The target is the Nop domain of the U4/U6 small nuclear ribonucleoprotein Prp31 homolog from Arabidopsis thaliana.

Target sequence: IAPNLSAIVGSAVAAKLMGTAGGLSALAKMPACNVQVLGHKRKNLAGFSSATSQSRVGYLEQTEIYQSTPPGLQARAGRLVAAKSTLAARVDATRGDPLGISGKAFREEIRKKIEKWQE

Starting antibody Fv, numbered sequentially along each chain: VH: EVQLVQSGAEVKKPGESLKISCKGSGYDFTYSVDGWVRQMPGKGLEWMGIIYFFDGLTRYSPSFQGQVTISADKSITTAYLQWSSLKASDTAMYYCARGEDYDPFYFEHWGQGTLVTVSS VL: DIVMTQTPLSSPVTLGQPASISCRSSQSDPLILFKSERYWLQQRPGQPPRLLIYEVSNRASGVPDRFSGSGAGTDFTLKISRVEAEDVGVYYCMQSNYDQATFGGGTKVEIK

Here is the predicted structure of the unmutated complex.
Amino acid sequence: IAPNLSAIVGSAVAAKLMGTAGGLSALAKMPACNVQVLGHKRKNLAGFSSATSQSRVGYLEQTEIYQSTPPGLQARAGRLVAAKSTLAARVDATRGDPLGISGKAFREEIRKKIEKWQE
Amino acid sequence: EVQLVQSGAEVKKPGESLKISCKGSGYDFTYSVDGWVRQMPGKGLEWMGIIYFFDGLTRYSPSFQGQVTISADKSITTAYLQWSSLKASDTAMYYCARGEDYDPFYFEHWGQGTLVTVSS
Amino acid sequence: DIVMTQTPLSSPVTLGQPASISCRSSQSDPLILFKSERYWLQQRPGQPPRLLIYEVSNRASGVPDRFSGSGAGTDFTLKISRVEAEDVGVYYCMQSNYDQATFGGGTKVEIK
């Protein structure tokens, strides 16, 4: 279980991220840019302008934080969620915060950044 | 006001060690990334490496891996660049810059530079 | 690995006239390009570098609107709509994958 990661992305997305990465330790070692593309298909990324707008999205794009973000800011929000998720996974991999306090703080930092970007 | 203040210019001989610093103020650097950039005399910019303040994670350019050590003390918002044995080819201006964990190379803030001169 | 090629190397410009600087990445893999970010930096004589453009086309805080960025794929461009005396300096493109970064060789902008 990954309480800090789950605090950011929810339990379902956390499980998908860990499953695709090959476990929590593997996820914790990933650069944020690699976490951001988990769940995307390579062909969809290469051909995004071909307008399959109904293409399946990556796992982080399924999070409430991403989906509640205005469309013009969603790309940046996805990078921010990926960065904080990587930090949270590193905390969870070392079992450094079993109550998920760091994860809640990361979620609040995400909220503050997104609000600042909308000013 | 965000400021990055680097340690002063250094004149050194080959084989000597050196540690230069970059202290940040005016911002919460908890989730910041410090980066180091070299500019040899009359030349362009070269990225050397980065360090995350939150947990000390480092990433080095392949050209500088094993040549320098990047470290940080987050309690005083200071990052360091260190050589164990300087070479004349290390003569350059060294800049620190700060980015964010979500975009480590979004270098919005820059230090004034530290000139390092290595000569016999 | 990645080489960032800037053109031109030197751009002498009359005051008030436009300047255009191009950057090409040697990296062509679409997945890696999707995971990559592009920036432009300015270095005035005797000063540290300054961020001008991030995410291809967004101006950093305090950057005048005469600076604009554009690009797609391996190619991206910085334009100065009307060069002013304070725009003299060297301009660098940079590409990152959020783990590694590469600067271009620089383009010197000067008043002729």
């Amino acid at each position: 279980i990954a309480p800090n990661l789950s605090a950011i992305v929810g339990s379902a997305v956390a499980a998908k991220l860990m499953g695709t990465a090959g476990g929590l330790s593997a996820l914790a070692k990933m650069p944020a840019c690699n976490v951001q593309v988990l769940g995307h298909k390579r062909k969809n990324l290469a051909g995004f302008s071909s307008a399959t707008s109904q293409s399946r999205v990556g796992y982080l794009e399924q999070t409430e934080i991403y989906q509640s973000t205005p469309p013009g800011l969603q790309a940046r929000a996805g990078r921010l969620v990926a960065a904080k998720s990587t930090l949270a996974a590193r905390v969870d991999a070392t079992r450094g915060d079993p109550l998920g306090i760091s994860g809640k703080a990361f979620r609040e930092e995400i909220r503050k950044k997104i609000e600042k970007w909308q000013e | 006001e965000v400021q990055l203040v680097q340690s002063g210019a250094e004149v050194k001989k080959p084989g000597e060690s050196l540690k230069i610093s970059c202290k940040g103020s005016g911002y919460d650097f908890t989730y910041s990334v410090d980066g180091w950039v070299r500019q040899m005399p009359g030349k362009g910019l070269e990225w050397m490496g980065i360090i995350y303040f939150f947990d000390g994670l480092t990433r080095y350019s392949p050209s500088f891996q094993g040549q320098v050590t990047i470290s940080a003390d987050k309690s005083i918002t200071t990052a360091y660049l260190q050589w164990s044995s300087l070479k004349a080819s290390d003569t350059a201006m060294y800049y620190c810059a700060r980015g964010e964990d979500y975009d480590p190379f979004y270098f919005e803030h820059w230090g004034q530079g530290t000139l390092v001169t290595v000569s016999s | 690995d990645i080489v960032m090629t800037q053109t031109p190397l030197s751009s002498p410009v009359t005051l008030g006239q436009p300047a255009s600087i191009s950057c090409r990445s040697s990296q062509s893999d679409p997945l890696i390009l999707f995971k990559s970010e592009r920036y432009w930096l300015q270095q005035r004589p005797g000063q540290p570098p300054r961020l001008l453009i991030y995410e291809v086309s967004n101006r950093a805080s305090g950057v005048p609107d005469r600076f604009s960025g554009s690009g797609a794929g391996t190619d991206f461009t910085l334009k100065i709509s009307r060069v002013e005396a304070e725009d003299v300096g060297v301009y660098y493109c940079m590409q990152s994958n959020y783990d590694q970064a590469t600067f271009g060789g620089g383009t010197k902008v000067e008043i002729k």

All structures and effects on binding described here come from computation, not measurement.

## Trial 1: VL 35 and 99

VL K35L with VL D99E leaves predicted binding essentially unchanged. In CDR-L1, leucine keeps the lysine's contact with target Val37 but cannot hydrogen-bond to target Asn34. In CDR-L3, glutamate rests against target Pro31 as aspartate did. The lysine's hydrogen bond seems dispensable, though new bonds from VH tyrosines may offset its loss. The starting design remains the incumbent.

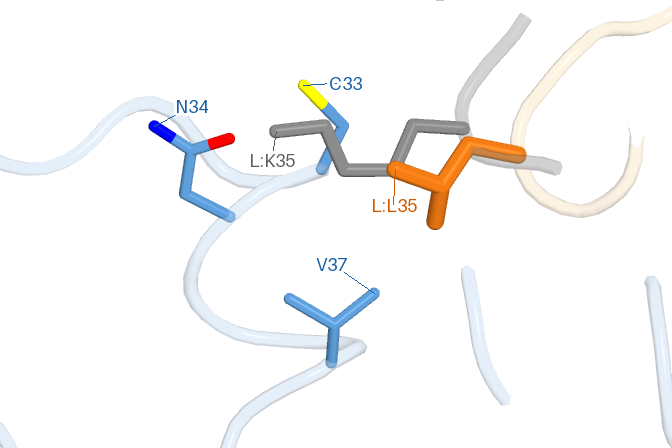
VL K35L beside target Cys33, Asn34 and Val37, with the old side chain gray, the new one orange and target residues blue. Only one of the repeated predictions is pictured each time, with dashes for its possible hydrogen bonds; the text goes by what most predictions agree on, which may be fewer bonds.

## Trial 2: VH 57, VL 37 and 99

A variant with VH L57F, VL E37Q and VL D99E ranks about level with the incumbent. In CDR-H2, phenylalanine lies against target Arg90, which leucine only grazed. VL Gln37 stays at the fringe of target Arg79, and VL Glu99 still meets target Pro31. Gains may be cancelled by losses elsewhere, including the salt bridge from VL Asp29 to target Arg42.

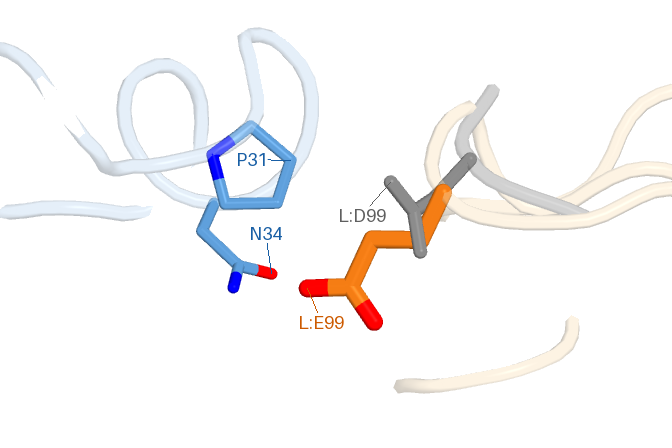
VL D99E beside target Pro31 and Asn34.

## Trial 3: VH 55 and 102, VL 35

Combining VH D55W, VH Y102I and VL K35F greatly reduces predicted binding. In the incumbent, VH Asp55 pairs with target Arg90, VH Tyr102 in CDR-H3 sits against target Leu80 and Trp117, and VL Lys35 meets target Asn34 and Val37. The variant cannot be placed reliably, so its contacts are unknown. Losing the salt bridge or the tyrosine's broad ring could each contribute.

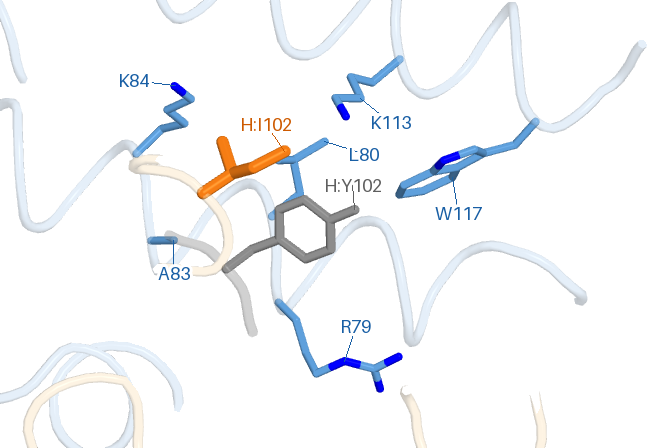
VH Y102I with target Arg79, Leu80, Ala83, Lys84, Lys113 and Trp117.

## Trial 4: VH 57, VL 99

With VH L57F and VL D99E, predicted binding is about unchanged. VH Phe57 again covers target Arg90 more fully than leucine, and VL Glu99 preserves the contact with target Pro31. As in trial 2, VH Tyr102 leaves target Trp117 and the salt bridge to target Arg42 disappears, which may offset the added packing.

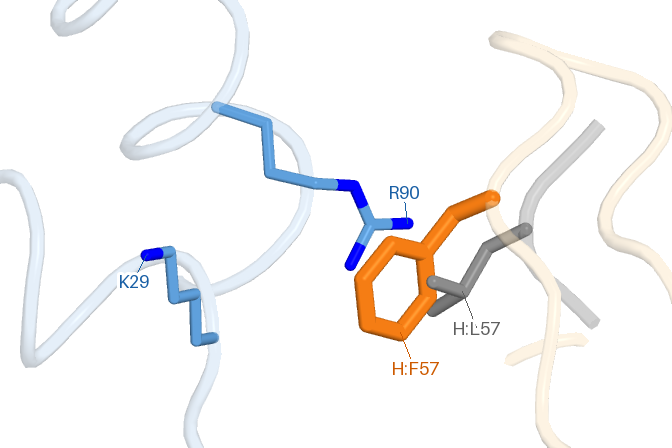
VH L57F near target Lys29 and Arg90.

## Trial 5: VH 31, 55 and 101

The design carrying VH Y31I, D55W and D101Q is expected to be a much weaker binder. The edits remove a CDR-H1 ring that lay against target Leu87, Phe106 and Glu109, along with the acids paired with target Arg90 and Lys84. No dependable binding geometry emerges. VH D55W is shared with trial 3, making it a suspect, but neither trial isolates it.

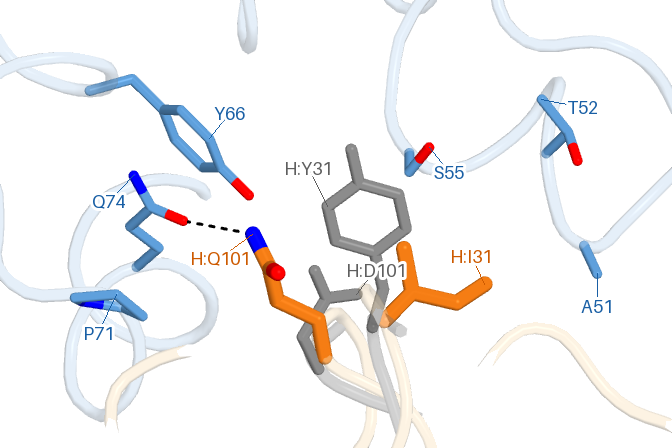
VH Y31I and D101Q, with the old binder laid onto the new pose, near target Ala51, Thr52, Ser55, Tyr66, Pro71 and Gln74.

## Trial 6: VH 54

VH F54W alone ranks lower than the incumbent. This CDR-H2 phenylalanine contacts target Leu87 and Phe106, whereas tryptophan keeps Phe106 and trades Leu87 for Val91. VH Tyr31 also loses target Leu87, VH Arg59 comes close to the like-charged target Arg90, and the salt bridge to target Arg42 is lost. The larger ring probably shifts the binder on this hydrophobic patch.

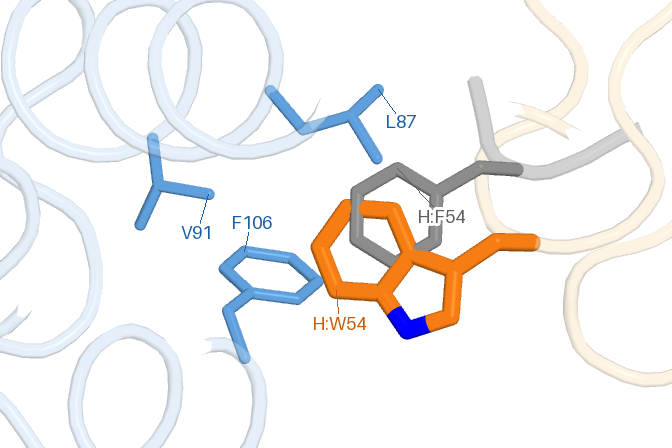
VH F54W among target Leu87, Val91 and Phe106.

## Trial 7: VH 57, VL 97 and 98

Together, VH L57F, VL N97Y and VL Y98A greatly improve predicted binding, and all three enter the new incumbent. In CDR-L3, VL Tyr97 settles against target Cys33, which asparagine hardly reached. VL Ala98 meets target Pro31, giving up the old tyrosine's contacts with target Cys33 and Arg79, hydrogen bond included. VH Phe57 leans on target Arg90, and VH Tyr31 gains target Lys84.

Because VH L57F brought no net gain in trials 2 and 4, moving the CDR-L3 ring one position earlier is the likelier cause, perhaps by letting the loop fit more closely. No single edit can be credited.

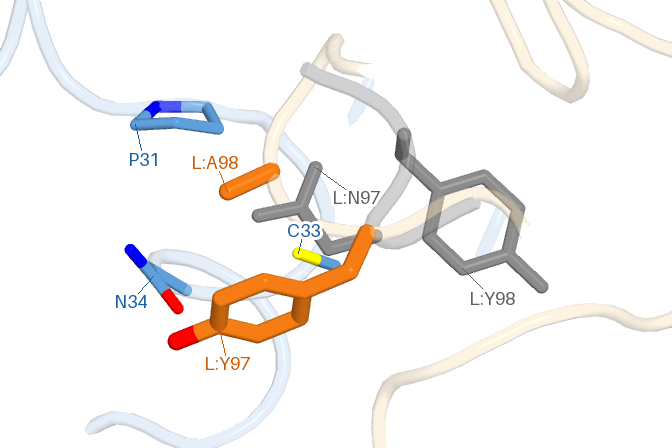
VL Y98A and N97Y, with the old binder laid onto the new pose, beside target Pro31, Cys33 and Asn34.

## Trial 8: VL 35 and 37

Adding VL K35L and E37Q gives a design that ranks higher and becomes the incumbent. VL Leu35 retains target Val37 but drops the lysine's contacts with target Cys33 and Asn34, and VL Tyr97 now supplies the hydrogen bond to that asparagine. VL Gln37, like the glutamate, only skims target Arg79. Each edit appeared earlier in a neutral combination, so the benefit may depend on pairing them or on the remodelled CDR-L3.

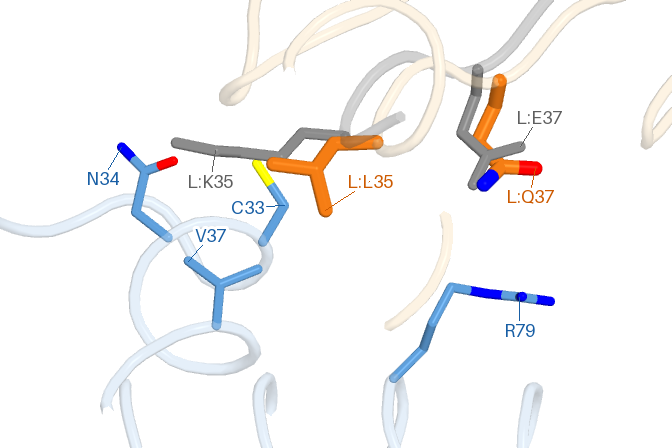
VL K35L and E37Q with target Cys33, Asn34, Val37 and Arg79.

## Trial 9: VH 55 and 101, VL 97

After VH D55Y, VH D101Y and VL Y97S, predicted binding is sharply reduced. The aspartates formed salt bridges with target Arg90 and Lys84, and VL Tyr97 engaged target Cys33 and Asn34. The variant's placement is too uncertain to assign contacts. Tyrosine lacks the acids' charge and serine cannot fill a ring's space, so several anchors probably fail together.

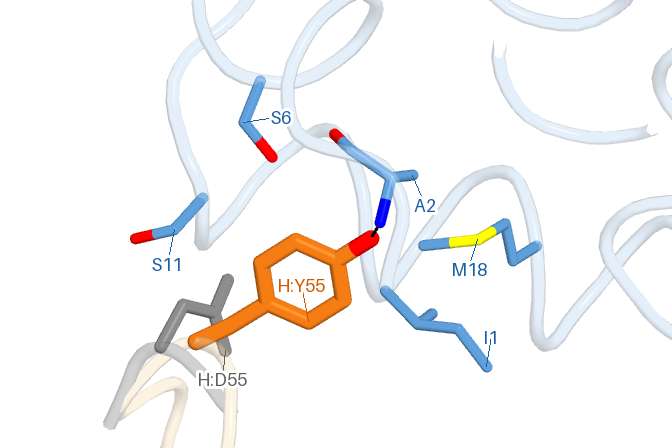
VH D55Y, with the old binder laid onto the new pose, near target Ile1, Ala2, Ser6, Ser11 and Met18.

## Trial 10: VH 59, VL 31

VH R59F plus VL L31E is expected to make a weaker binder. VH Arg59 in CDR-H2 hydrogen-bonds to the backbone of target Lys29 and touches target Pro31, while phenylalanine finds no lasting partner. VL Leu31 lies against target Arg42 and Leu45; glutamate keeps the latter contact and forms a salt bridge with the former. That bridge apparently does not repay the lost arginine contacts or the cost of partly burying a charge.

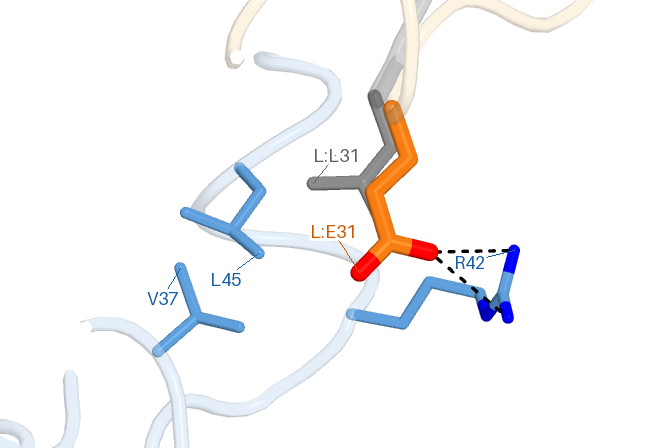
VL L31E beside target Val37, Arg42 and Leu45.

## Trial 11: VH 101 and 102, VL 29

The combination of VH D101E, VH Y102F and VL D29S ranks lower. VH Glu101 maintains the salt bridge to target Lys84 but approaches the like-charged target Glu109. VH Phe102 keeps target Leu80 and Trp117 while exchanging target Lys113 for Arg79. VL Ser29 loses the aspartate's salt bridge to target Arg42. Poorer charge matching is a plausible cause, though the missing tyrosine hydroxyl could also matter.

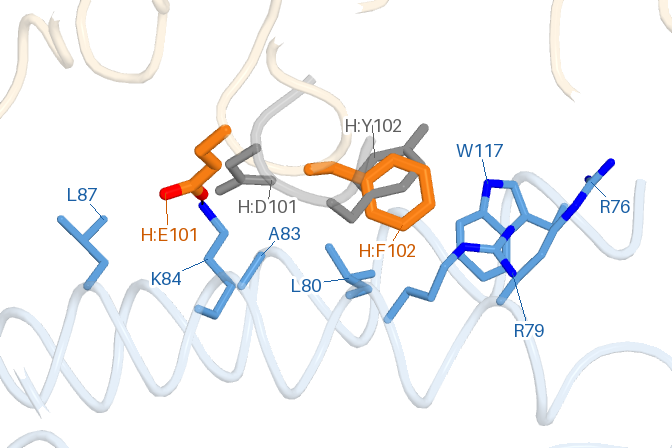
VH Y102F and D101E with target Arg76, Arg79, Leu80, Ala83, Lys84, Leu87 and Trp117.

## Trial 12: VL 29, 97 and 98

VL D29S, Y97F and A98G reduce predicted binding by a wide margin. Serine again forfeits the bridge to target Arg42. Phenylalanine stays on target Cys33 but has no hydroxyl to bond with target Asn34, and glycine loses alanine's hold on target Pro31. VH Tyr31 and Phe54 both come away from target Leu87, suggesting that a looser VL grip unsettles VH too.

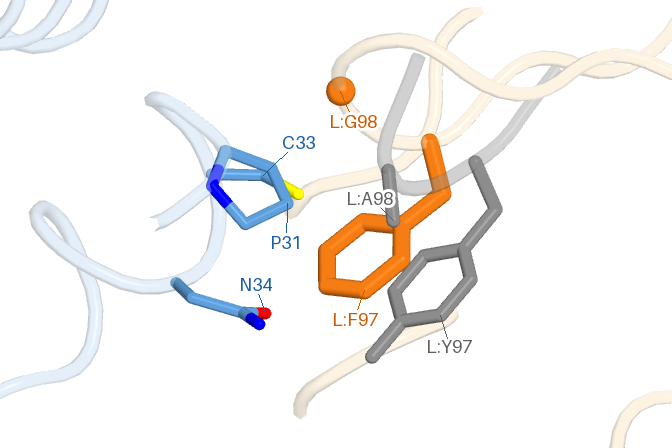
VL Y97F and A98G beside target Pro31, Cys33 and Asn34.

## Trial 13: VH 31

VH Y31F on its own leaves predicted binding practically unchanged, and the incumbent keeps tyrosine. Either ring contacts target Lys84, Leu87, Phe106 and Glu109. The aromatic surface therefore seems to do the work here, with little help from the hydroxyl.

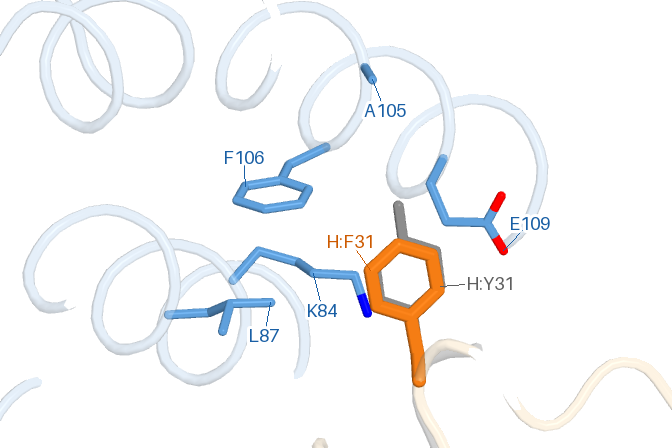
VH Y31F among target Lys84, Leu87, Ala105, Phe106 and Glu109.

## Trial 14: VH 59, VL 37 and 58

With VH R59W, VL Q37V and VL N58S, the design ranks far lower. Tryptophan only brushes target Lys29 and Pro31, losing arginine's backbone hydrogen bond. VL Val37 makes fuller contact with target Arg79, and VL Ser58 in CDR-L2 just reaches target Arg76, where asparagine had no stable partner. VH Tyr31 and Phe54 again lose target Leu87. Alongside trial 10, this suggests that VH Arg59 matters, though it is never edited alone.

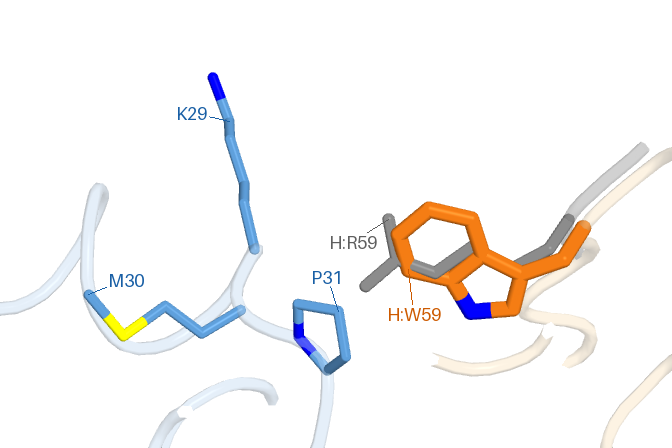
VH R59W near target Lys29, Met30 and Pro31.

## Trial 15: VL 34 and 98

Pairing VL F34W with VL A98I is expected to give a far weaker binder. Tryptophan meets target Glu61 in place of phenylalanine's hydrophobic partner, target Leu45. Isoleucine contacts target Ala32, Cys33 and Gln36 instead of Pro31. VL Leu35 loses target Val37, and VH Arg59 loses its bond to target Lys29. Extra bulk at either site may push the loops out of position.

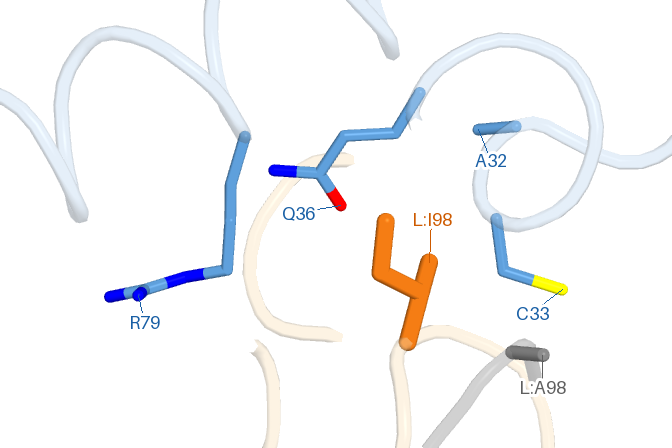
VL A98I, with the old binder laid onto the new pose, near target Ala32, Cys33, Gln36 and Arg79.

## Trial 16: VH 101

By itself, VH D101E ranks about the same as the incumbent and is not carried forward. Glutamate preserves the salt bridge to target Lys84 and the contact with target Ala83, and also reaches target Leu80. Either acid seems to serve, so the drop in trial 11 more likely reflects the other edits or their combination with this one.

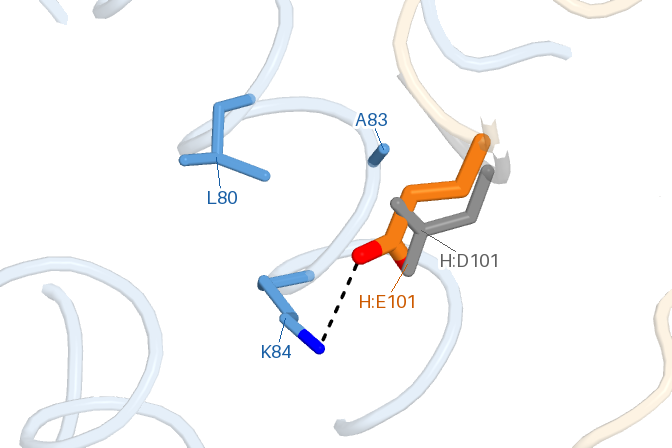
VH D101E beside target Leu80, Ala83 and Lys84.

## Trial 17: VH 54

VH F54Y slightly improves predicted binding and joins the incumbent. Tyrosine sits against target Leu87 and Phe106 just as phenylalanine did, preserving the fit that tryptophan altered. The contacts do not explain the small gain.

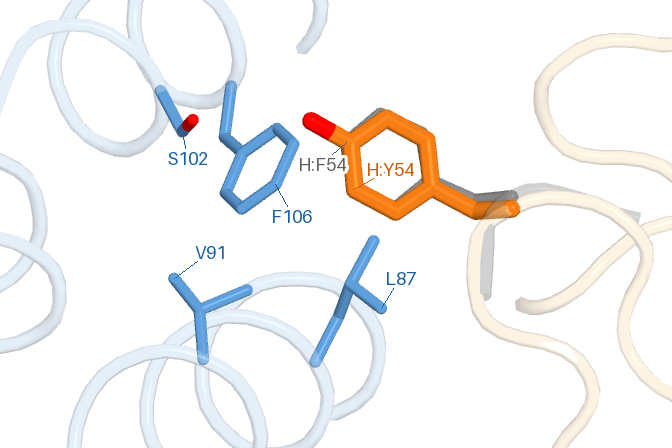
VH F54Y among target Leu87, Val91, Ser102 and Phe106.

## The resulting design

The best design in the series carries VH F54Y and L57F with VL K35L, E37Q, N97Y and Y98A. It ranks far higher than the start, and its interface is predicted with confidence.

Final sequence: VH: EVQLVQSGAEVKKPGESLKISCKGSGYDFTYSVDGWVRQMPGKGLEWMGIIYFYDGFTRYSPSFQGQVTISADKSITTAYLQWSSLKASDTAMYYCARGEDYDPFYFEHWGQGTLVTVSS VL: DIVMTQTPLSSPVTLGQPASISCRSSQSDPLILFLSQRYWLQQRPGQPPRLLIYEVSNRASGVPDRFSGSGAGTDFTLKISRVEAEDVGVYYCMQSYADQATFGGGTKVEIK

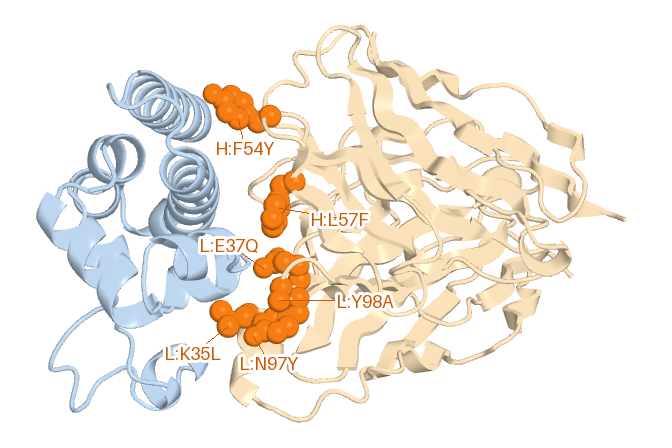
The whole final complex, with the target pale blue, the binder pale orange and side chains that differ from the start as orange spheres.

## What the predictions favor

On the target's hydrophobic patch at Leu87 and Phe106, the predictions favor single aromatic rings: tyrosine or phenylalanine at VH 31, and tyrosine by a small margin at VH 54. VH Tyr102 covers target Leu80 and Trp117, while VL Leu31, Phe34 and Leu35 provide nonpolar surface around target Val37, Leu45 and Ala46.

The target's basic residues are best met by acids: VH Asp55 for Arg90, with VH Phe57 alongside, aspartate or glutamate at VH 101 for Lys84, VL Asp29 for Arg42, and the unedited VL Glu55 for Arg79. Around target Lys29 to Asn34, the favored arrangement is tyrosine at VL 97, alanine at VL 98 and arginine at VH 59 bonding to the target backbone.

The predictions argue against tryptophan at VH 54. With less certainty about each position, since the edits came in groups, they also disfavor removing the paired acids, replacing VH Arg59 with an aromatic residue, stripping the rings from VH 31, VH 102 or VL 97, enlarging VL Phe34, and putting glycine or isoleucine at VL 98.